# Fitting an Antibody to a DUF3572 Protein

The surface this antibody covers is a stretch of short helices and connecting loops, nonpolar at one end and rich in glutamate and arginine at the other. It belongs to a DUF3572 domain-containing protein from an unclassified Hyphomicrobium. All structures and binding outcomes described here come from computation rather than measurement.

Target sequence: MQSDRAESIGVSALLFLAGETDRLVRFLTLTGLGPAELRAESRSPRILAAVLEHLLQDESLLLVFCASDSVPPEDIAPARRLLAEIAGEIDDPEFSA

Starting antibody Fv: VH: QVQLVQSGAEVKKPGESVKVSCKASGYTFTNYAIHWVRQAPGQGLEWMGWISPIDGDTQYNEKFKGRVTITADKSTSTAYMELSSLRSEDTAVYYCARLLYRRAYWGQGTTVTVSS VL: DIQMTQSPSSLSASVGDRVTITCKASQNINKFLAWYQQKPGKAPKLLISSASRLQSGVPSRFSGSGSGTDFTLTISSLQPEDFATYFCQQYLSDPLTFGQGTKVEIK

Computed backbone of the complex, before any changes:
Amino acid sequence: MQSDRAESIGVSALLFLAGETDRLVRFLTLTGLGPAELRAESRSPRILAAVLEHLLQDESLLLVFCASDSVPPEDIAPARRLLAEIAGEIDDPEFSA
Amino acid sequence: QVQLVQSGAEVKKPGESVKVSCKASGYTFTNYAIHWVRQAPGQGLEWMGWISPIDGDTQYNEKFKGRVTITADKSTSTAYMELSSLRSEDTAVYYCARLLYRRAYWGQGTTVTVSS
Amino acid sequence: DIQMTQSPSSLSASVGDRVTITCKASQNINKFLAWYQQKPGKAPKLLISSASRLQSGVPSRFSGSGSGTDFTLTISSLQPEDFATYFCQQYLSDPLTFGQGTKVEIK
Repeated sequence: MQSDRAESIGVSALLFLAGETDRLVRFLTLTGLGPAELRAESRSPRILAAVLEHLLQDESLLLVFCASDSVPPEDIAPARRLLAEIAGEIDDPEFSA
Repeated sequence: QVQLVQSGAEVKKPGESVKVSCKASGYTFTNYAIHWVRQAPGQGLEWMGWISPIDGDTQYNEKFKGRVTITADKSTSTAYMELSSLRSEDTAVYYCARLLYRRAYWGQGTTVTVSS
Repeated sequence: DIQMTQSPSSLSASVGDRVTITCKASQNINKFLAWYQQKPGKAPKLLISSASRLQSGVPSRFSGSGSGTDFTLTISSLQPEDFATYFCQQYLSDPLTFGQGTKVEIK
């Protein structure tokens, strides 16, 4: 998995969540992220990894995303892992899964 | 451990500018926004803006429109806030912060005194 | 801009007292509210995020509640180290805004 593709999948997933208020609020509530933080850090590998982790924990939502954005479901976990590696675990110990 | 270390106190005259530095350590600098918040003596906290060091994107509080510039230097992991056309009411402690939902990290503060 | 109004602006209390501080937002901020503690000459310390999520290392006598526009910080049994100024802060949207603060003083 190349970093450009992982980033692209993460951005697409973030836009997918942001397209429906209930999905976005649930993501923010579960992760503890604020909307203002998300705007400031939306390109951060840390944030994009958190989005993909959220989808991986909700299979029905994951499959809706993958169908709507033509992303193979098998690509999501590798993309999350690469983004998390780029972000580094020591940056926010309470954030890492 | 995460640290934000700010430059030292400044004494300025009205009309001058001040540039405060904030050196970050203990984390990947480009992964987190840096916010600037000030506090006048005996007063509350006032948000000035943020910078995203990964791409240099910024957002400013409109109150400071045209007077505040926030920058970042990725090579030194340092953010800067410059406030121009200083007035006596700009006398405050200026903080840089990583204002995260799970863990907030604040610099020690930089006192800026503006007097004639 | 979203205004945050705290009440009271100050209070006097004794060790062991139950203290309640309120914060009102000018519009619905869901649960995107934080509480900070600040002692003289020090940077603010985050106590609570998401209206009720206690930060790691913060004593369990601190609690937060509310959603929408009305929020409460409670200290169940005030300790000597809790004499400080407390601020609420909304993080729904820019500009980020803080309440004016509540100073908790020894009686």

Numbering is sequential along each chain. Antibody residues carry the label VH or VL, and unlabelled residues belong to the target.

At the start, VL Phe32, VL Tyr91 and VL Leu92 cover the nonpolar patch of Leu28, Gly34 and Pro35, while VL Asp94 pairs with Arg39. CDR-H1 and CDR-H2 meet the stretch from Ala40 to Arg46, and CDR-H3 reaches from Thr31 across to Phe95. This design is the first lead.

## 1. VH Y101G and VH R102G

In the computational screen, VH Y101G with VH R102G is predicted to weaken binding greatly. In the current lead, VH Tyr101 rests against Thr31, Gly32 and Leu33, and VH Arg102 against Glu94 and Phe95. The mutant cannot be placed reliably on the target. Adjacent glycines remove both side chains and probably loosen CDR-H3, so the starting design stays.

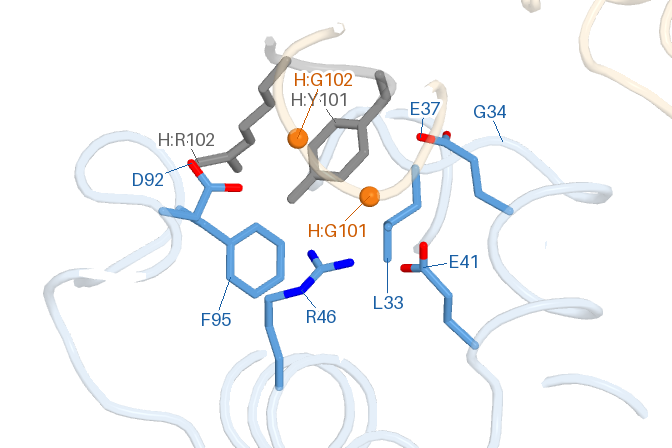
VH Y101G and VH R102G are overlaid on the earlier pose near target Leu33, Glu37 and Phe95, with old side chains gray, new ones orange and target residues blue. The close-ups each come from a single predicted structure, whose polar contacts are dashed; some don't hold up in repeat predictions, and the text doesn't count them.

## 2. VH L100D and VL F32W

Combining VH L100D with VL F32W is expected to improve binding. In CDR-L1, VL Trp32 keeps the contacts with Leu28 and Pro35, a patch that may suit its broader ring. Nearby, VL Tyr91 gains contact with Pro35 and a backbone hydrogen bond to Ala36, and farther off VH Ile54 meets Arg43.

In CDR-H3, VH Asp100 gives up leucine's contact with Arg46 and sits near Glu94, a seemingly unfavorable pairing of like charges. Neither swap can be credited alone, and both pass into the current lead.

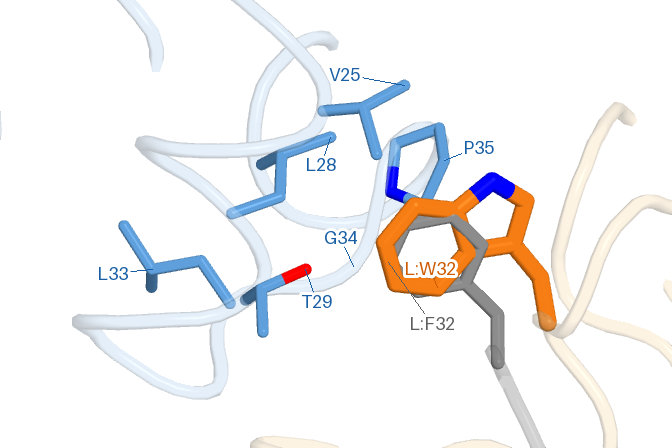
VL F32W is shown beside target Leu28, Gly34 and Pro35.

## 3. VH I54P

When introduced into the current lead, VH I54P has little predicted effect on binding. This CDR-H2 position loses its contact with Arg43, and VH Tyr32 loses a hydrogen bond to Arg46. Both interactions appear dispensable here, but the swap brings no gain and is set aside.

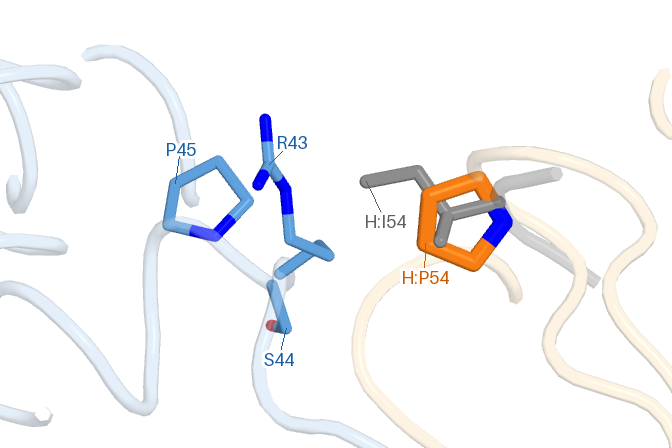
VH I54P is shown near target Arg43, Ser44 and Pro45.

## 4. VH R102N and VL Y91H

Screened together, VH R102N and VL Y91H are predicted to weaken binding. The shorter VH Asn102 leaves Gly32 and only grazes Thr31 and Glu94. VL His91 keeps the backbone bond to Ala36, but its smaller, more polar ring no longer covers Gly34 and Pro35. A salt bridge forms between VH Asp55 and Arg43, while the one between VL Asp94 and Arg39 breaks. Neither swap is kept.

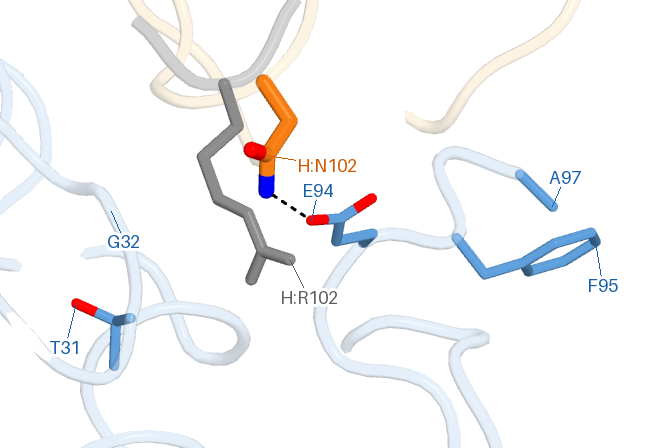
VH R102N is shown with target Thr31, Gly32 and Glu94.

## 5. VL W32F and VL Y91A

VL W32F with VL Y91A is expected to weaken binding sharply. Both rings lie against Pro35 in the current lead, and shrinking them leaves no dependable model of the complex. Because the starting design tolerates VL Phe32, suspicion falls on the alanine, though it is not tested alone. The current lead stands.

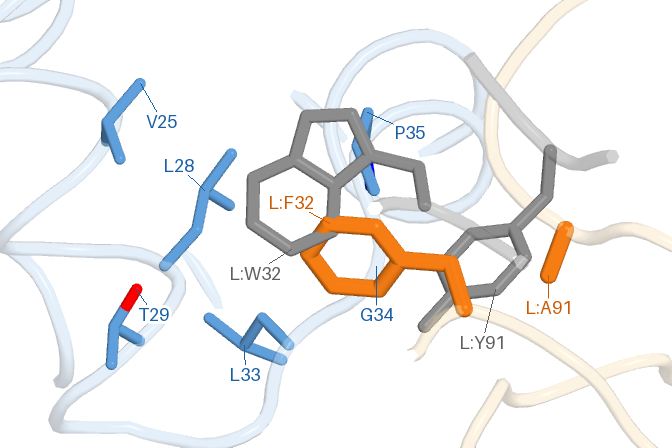
VL W32F and VL Y91A are shown near target Leu28, Gly34 and Pro35.

## 6. VH T28P and VL Y91F

Introduced together, VH T28P and VL Y91F severely impair predicted binding. VH Thr28 in CDR-H1 only brushes Ala87, whereas VL Tyr91 in CDR-L3 lies along Gly34 to Ala36. Proline might distort its loop, or the tyrosine hydroxyl might matter, but the mutant's placement is too uncertain to tell. Both swaps are dropped.

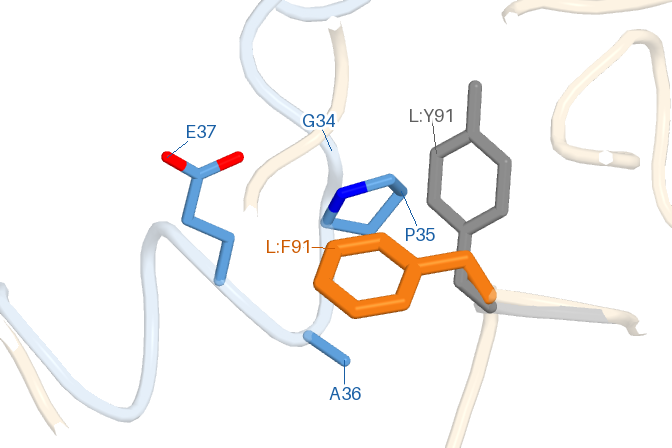
VL Y91F is overlaid on the earlier pose beside target Gly34, Pro35 and Ala36.

## 7. VH A33N and VH I54D

In the screen, VH A33N with VH I54D is predicted to weaken binding greatly. VH Ala33 in CDR-H1 fits against Ala40 and Glu41 and bonds to the latter through its backbone, while VH Ile54 touches Arg43. An aspartate near that arginine looks attractive, yet no convincing complex emerges. Asparagine may crowd the helix, although the two effects cannot be separated. The current lead is unchanged.

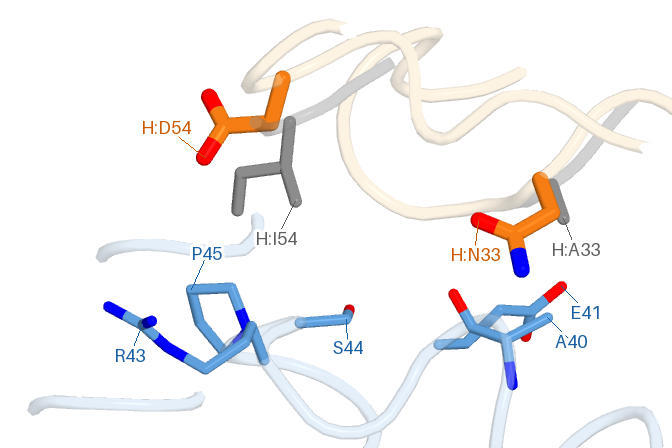
VH A33N and VH I54D are overlaid on the earlier pose near target Ala40, Glu41 and Arg43.

## 8. VH D100T and VL D94R

VH D100T with VL D94R is expected to make binding much weaker. Threonine removes the negative charge near Glu94, but arginine replaces the CDR-L3 partner of Arg39. Turning that salt bridge into a repulsion is a plausible cause, though there is no trustworthy structure to confirm it. The pair is discarded.

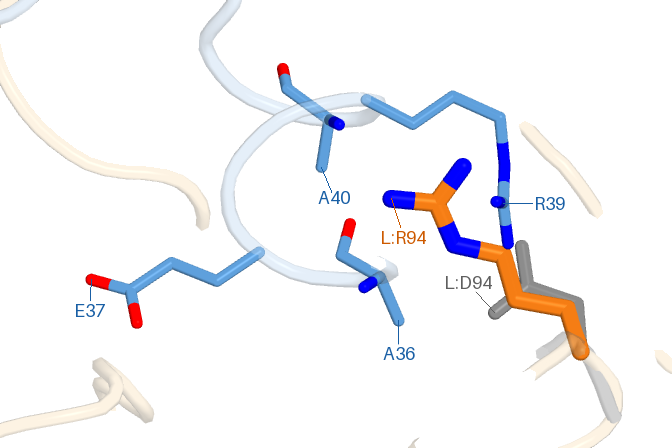
VL D94R is overlaid on the earlier pose beside target Ala36, Arg39 and Ala40.

## 9. VH Y101H and VH R102G

When placed in the current lead, VH Y101H and VH R102G impair predicted binding. VH His101 makes a backbone hydrogen bond to Glu37, which the lead's tyrosine scarcely reaches, but VH Gly102 loses the contact with Gly32. Lost packing and added flexibility may outweigh the new bond. Neither swap is retained.

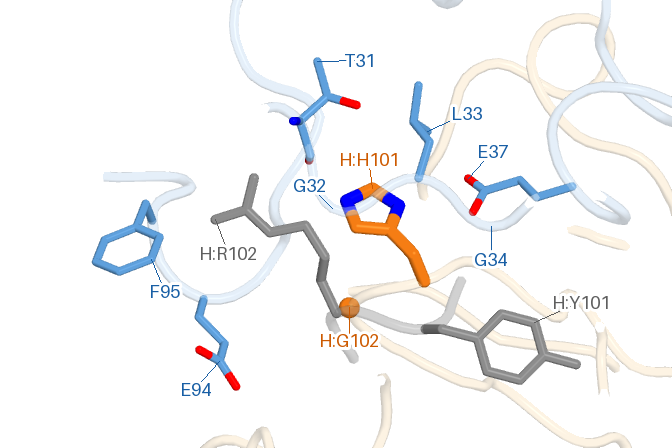
VH Y101H and VH R102G are shown with target Gly32, Glu37 and Glu94.

## 10. VL S93E

In the screen, VL S93E is predicted to strengthen binding. Serine and glutamate alike only skim Arg39 from this CDR-L3 position, so direct contact does not explain the gain, though longer-range charge attraction might. Elsewhere, VH Asn31 gains a backbone hydrogen bond to Arg46, and VH Tyr32 moves its hydrogen bond from Arg46 to Glu94. This mutant becomes the current lead.

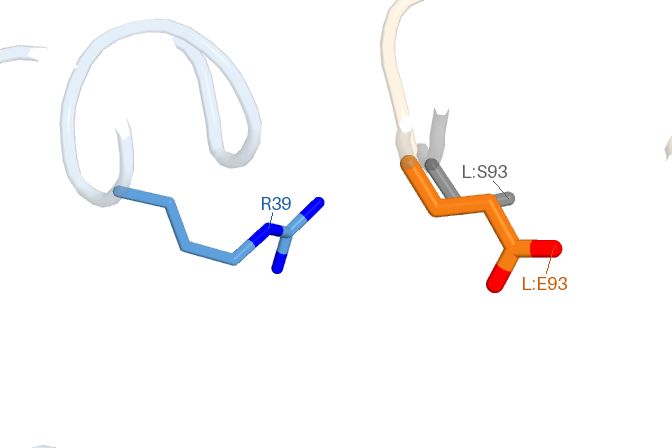
VL S93E is shown beside target Arg39.

## 11. VH A33L and VH R98N

VH A33L with VH R98N is expected to weaken binding. VH Leu33 keeps its hold on Glu41 and also reaches Glu37 and Ala40, while CDR-H3 gains hydrogen bonds to Thr31 and Gly32. However, the salt bridge from VH Arg98 to Glu94 disappears, as do the VL Tyr91 bond to Ala36 and the VH Ile54 contact with Arg43. The new contacts apparently fail to repay these losses, and the current lead stays.

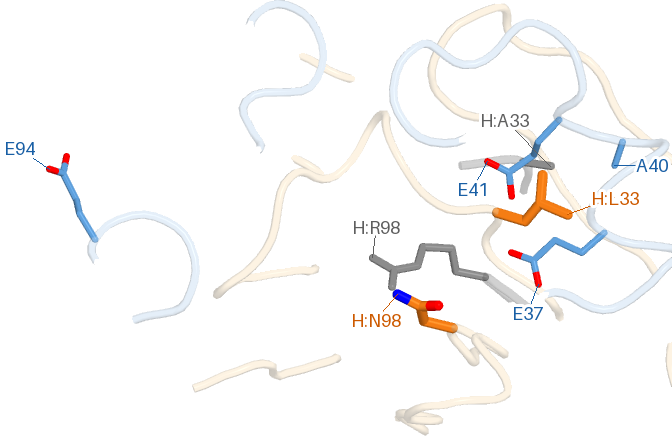
VH A33L and VH R98N are shown with target Glu37, Ala40, Glu41 and Glu94.

## 12. VH S52F and VL Y91L

Once introduced, VH S52F and VL Y91L greatly impair predicted binding. The small VH Ser52 in CDR-H2 lies at the edge of Ala40, where a phenyl ring may not fit. VL Leu91, meanwhile, offers no flat ring to Gly34 and Pro35. The mutant's binding mode is unresolved, so either swap could be responsible, and neither is kept.

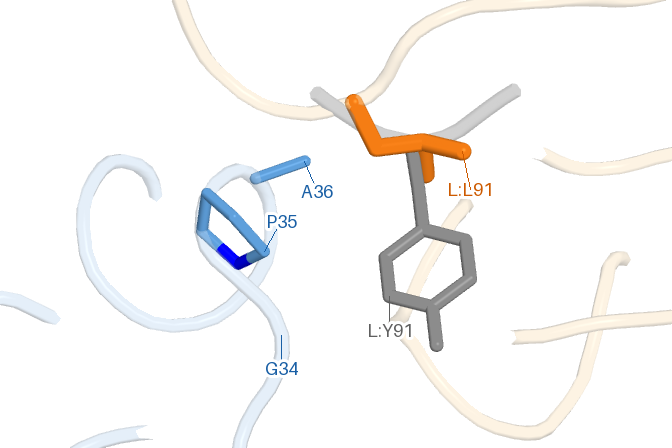
VL Y91L is shown near target Gly34, Pro35 and Ala36.

## 13. VH A33L and VH I54A

Screened as a pair, VH A33L and VH I54A are predicted to weaken binding sharply. They add bulk beside Glu41 and trim a side chain that rests on Arg43 and Pro45, and no reliable complex results. Since VH Leu33 is accommodated in mutant 11, simple crowding is probably not the whole explanation. The current lead holds.

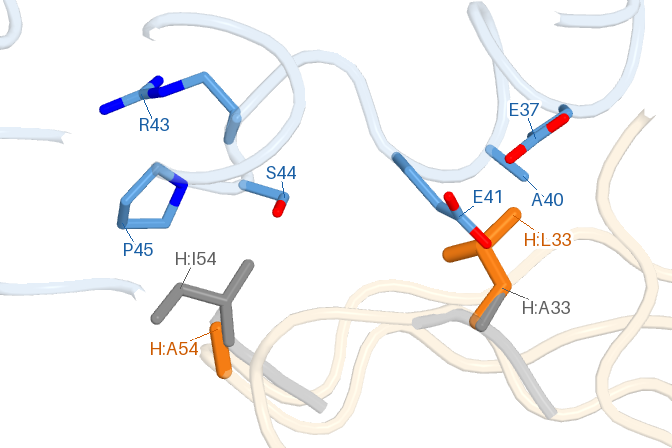
VH A33L and VH I54A are overlaid on the earlier pose near target Glu41, Arg43 and Pro45.

## 14. VH I54P and VH D55Y

VH I54P with VH D55Y is expected to improve binding. VH Pro54 settles against Ser44 in place of Arg43 and Pro45. Where VH Asp55 hardly reaches Arg43, tyrosine lies against it and hydrogen-bonds to Glu7, a dual role suited to a ring with a polar tip. VH Asp57 also gains packing and a salt bridge with Arg43, although VH Tyr32 loses its bond to Glu94.

Proline alone is roughly neutral in an earlier lead, which suggests that the tyrosine drives the gain, perhaps with proline shaping the loop. Both swaps join the current lead.

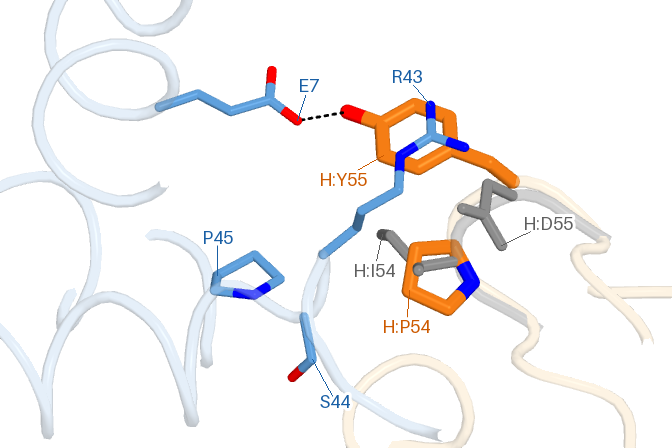
VH I54P and VH D55Y are shown with target Glu7, Arg43 and Ser44.

## 15. VH T28S

When introduced into this lead, VH T28S leaves predicted binding about the same. Threonine's backbone hydrogen bond to Asp92 gives way to a glancing contact between serine and Ala87, and VH Asp57 loses its packing against Arg43. These interactions seem to contribute little, and the swap is not adopted.

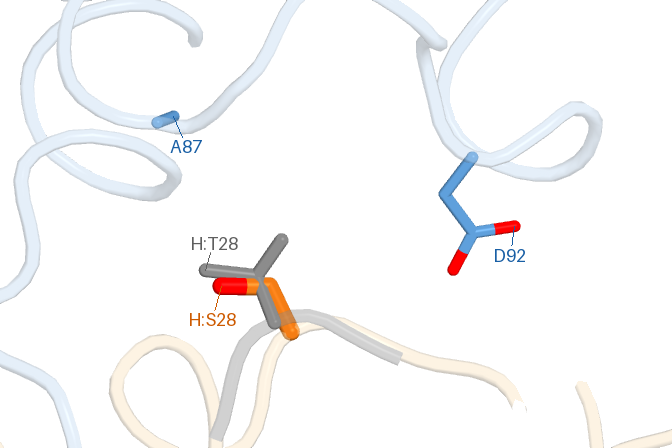
VH T28S is shown near target Ala87 and Asp92.

## The resulting design

Mutant 14 is the best design overall. It carries VH I54P, VH D55Y, VH L100D, VL F32W and VL S93E and is predicted to bind far better than the start, although confidence in its modelled interface is only moderate.

Final sequence: VH: QVQLVQSGAEVKKPGESVKVSCKASGYTFTNYAIHWVRQAPGQGLEWMGWISPPYGDTQYNEKFKGRVTITADKSTSTAYMELSSLRSEDTAVYYCARLDYRRAYWGQGTTVTVSS VL: DIQMTQSPSSLSASVGDRVTITCKASQNINKWLAWYQQKPGKAPKLLISSASRLQSGVPSRFSGSGSGTDFTLTISSLQPEDFATYFCQQYLEDPLTFGQGTKVEIK

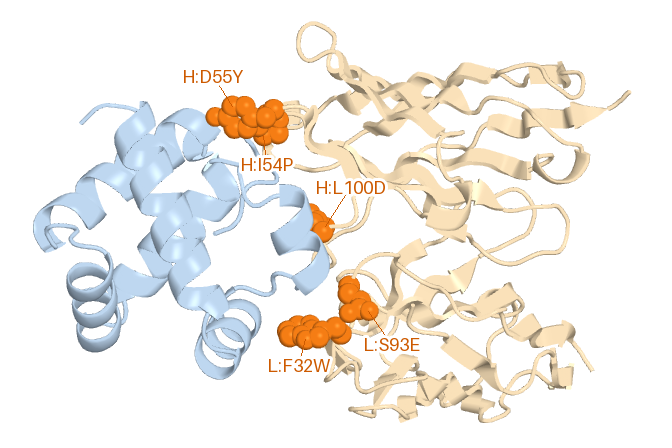
The final complex is shown with the target pale blue, the antibody pale orange and the side chains that differ from the start as orange spheres.

## What this target wants from a binder

Over the nonpolar patch around Pro35, the predictions favor the broad aromatic rings of VL Trp32 and VL Tyr91. Every mutant replacing that tyrosine fares worse, though each also carries a second swap. Near Arg39 they favor the acidic pair VL Glu93 and VL Asp94. At Arg43 they favor a ring and a carboxylate together, VH Tyr55 and VH Asp57, while the basic VH Arg98 complements Glu94.

Small residues at VH 33 and VH 52 appear to suit the close approach to Ala40 and Glu41, with VH Asn31 adding backbone bonds to Ser44 and Arg46. On the evidence of paired swaps, the predictions discourage enlarging those small residues, putting glycine at the tip of CDR-H3, and removing or reversing the charges that face Glu94 and Arg39.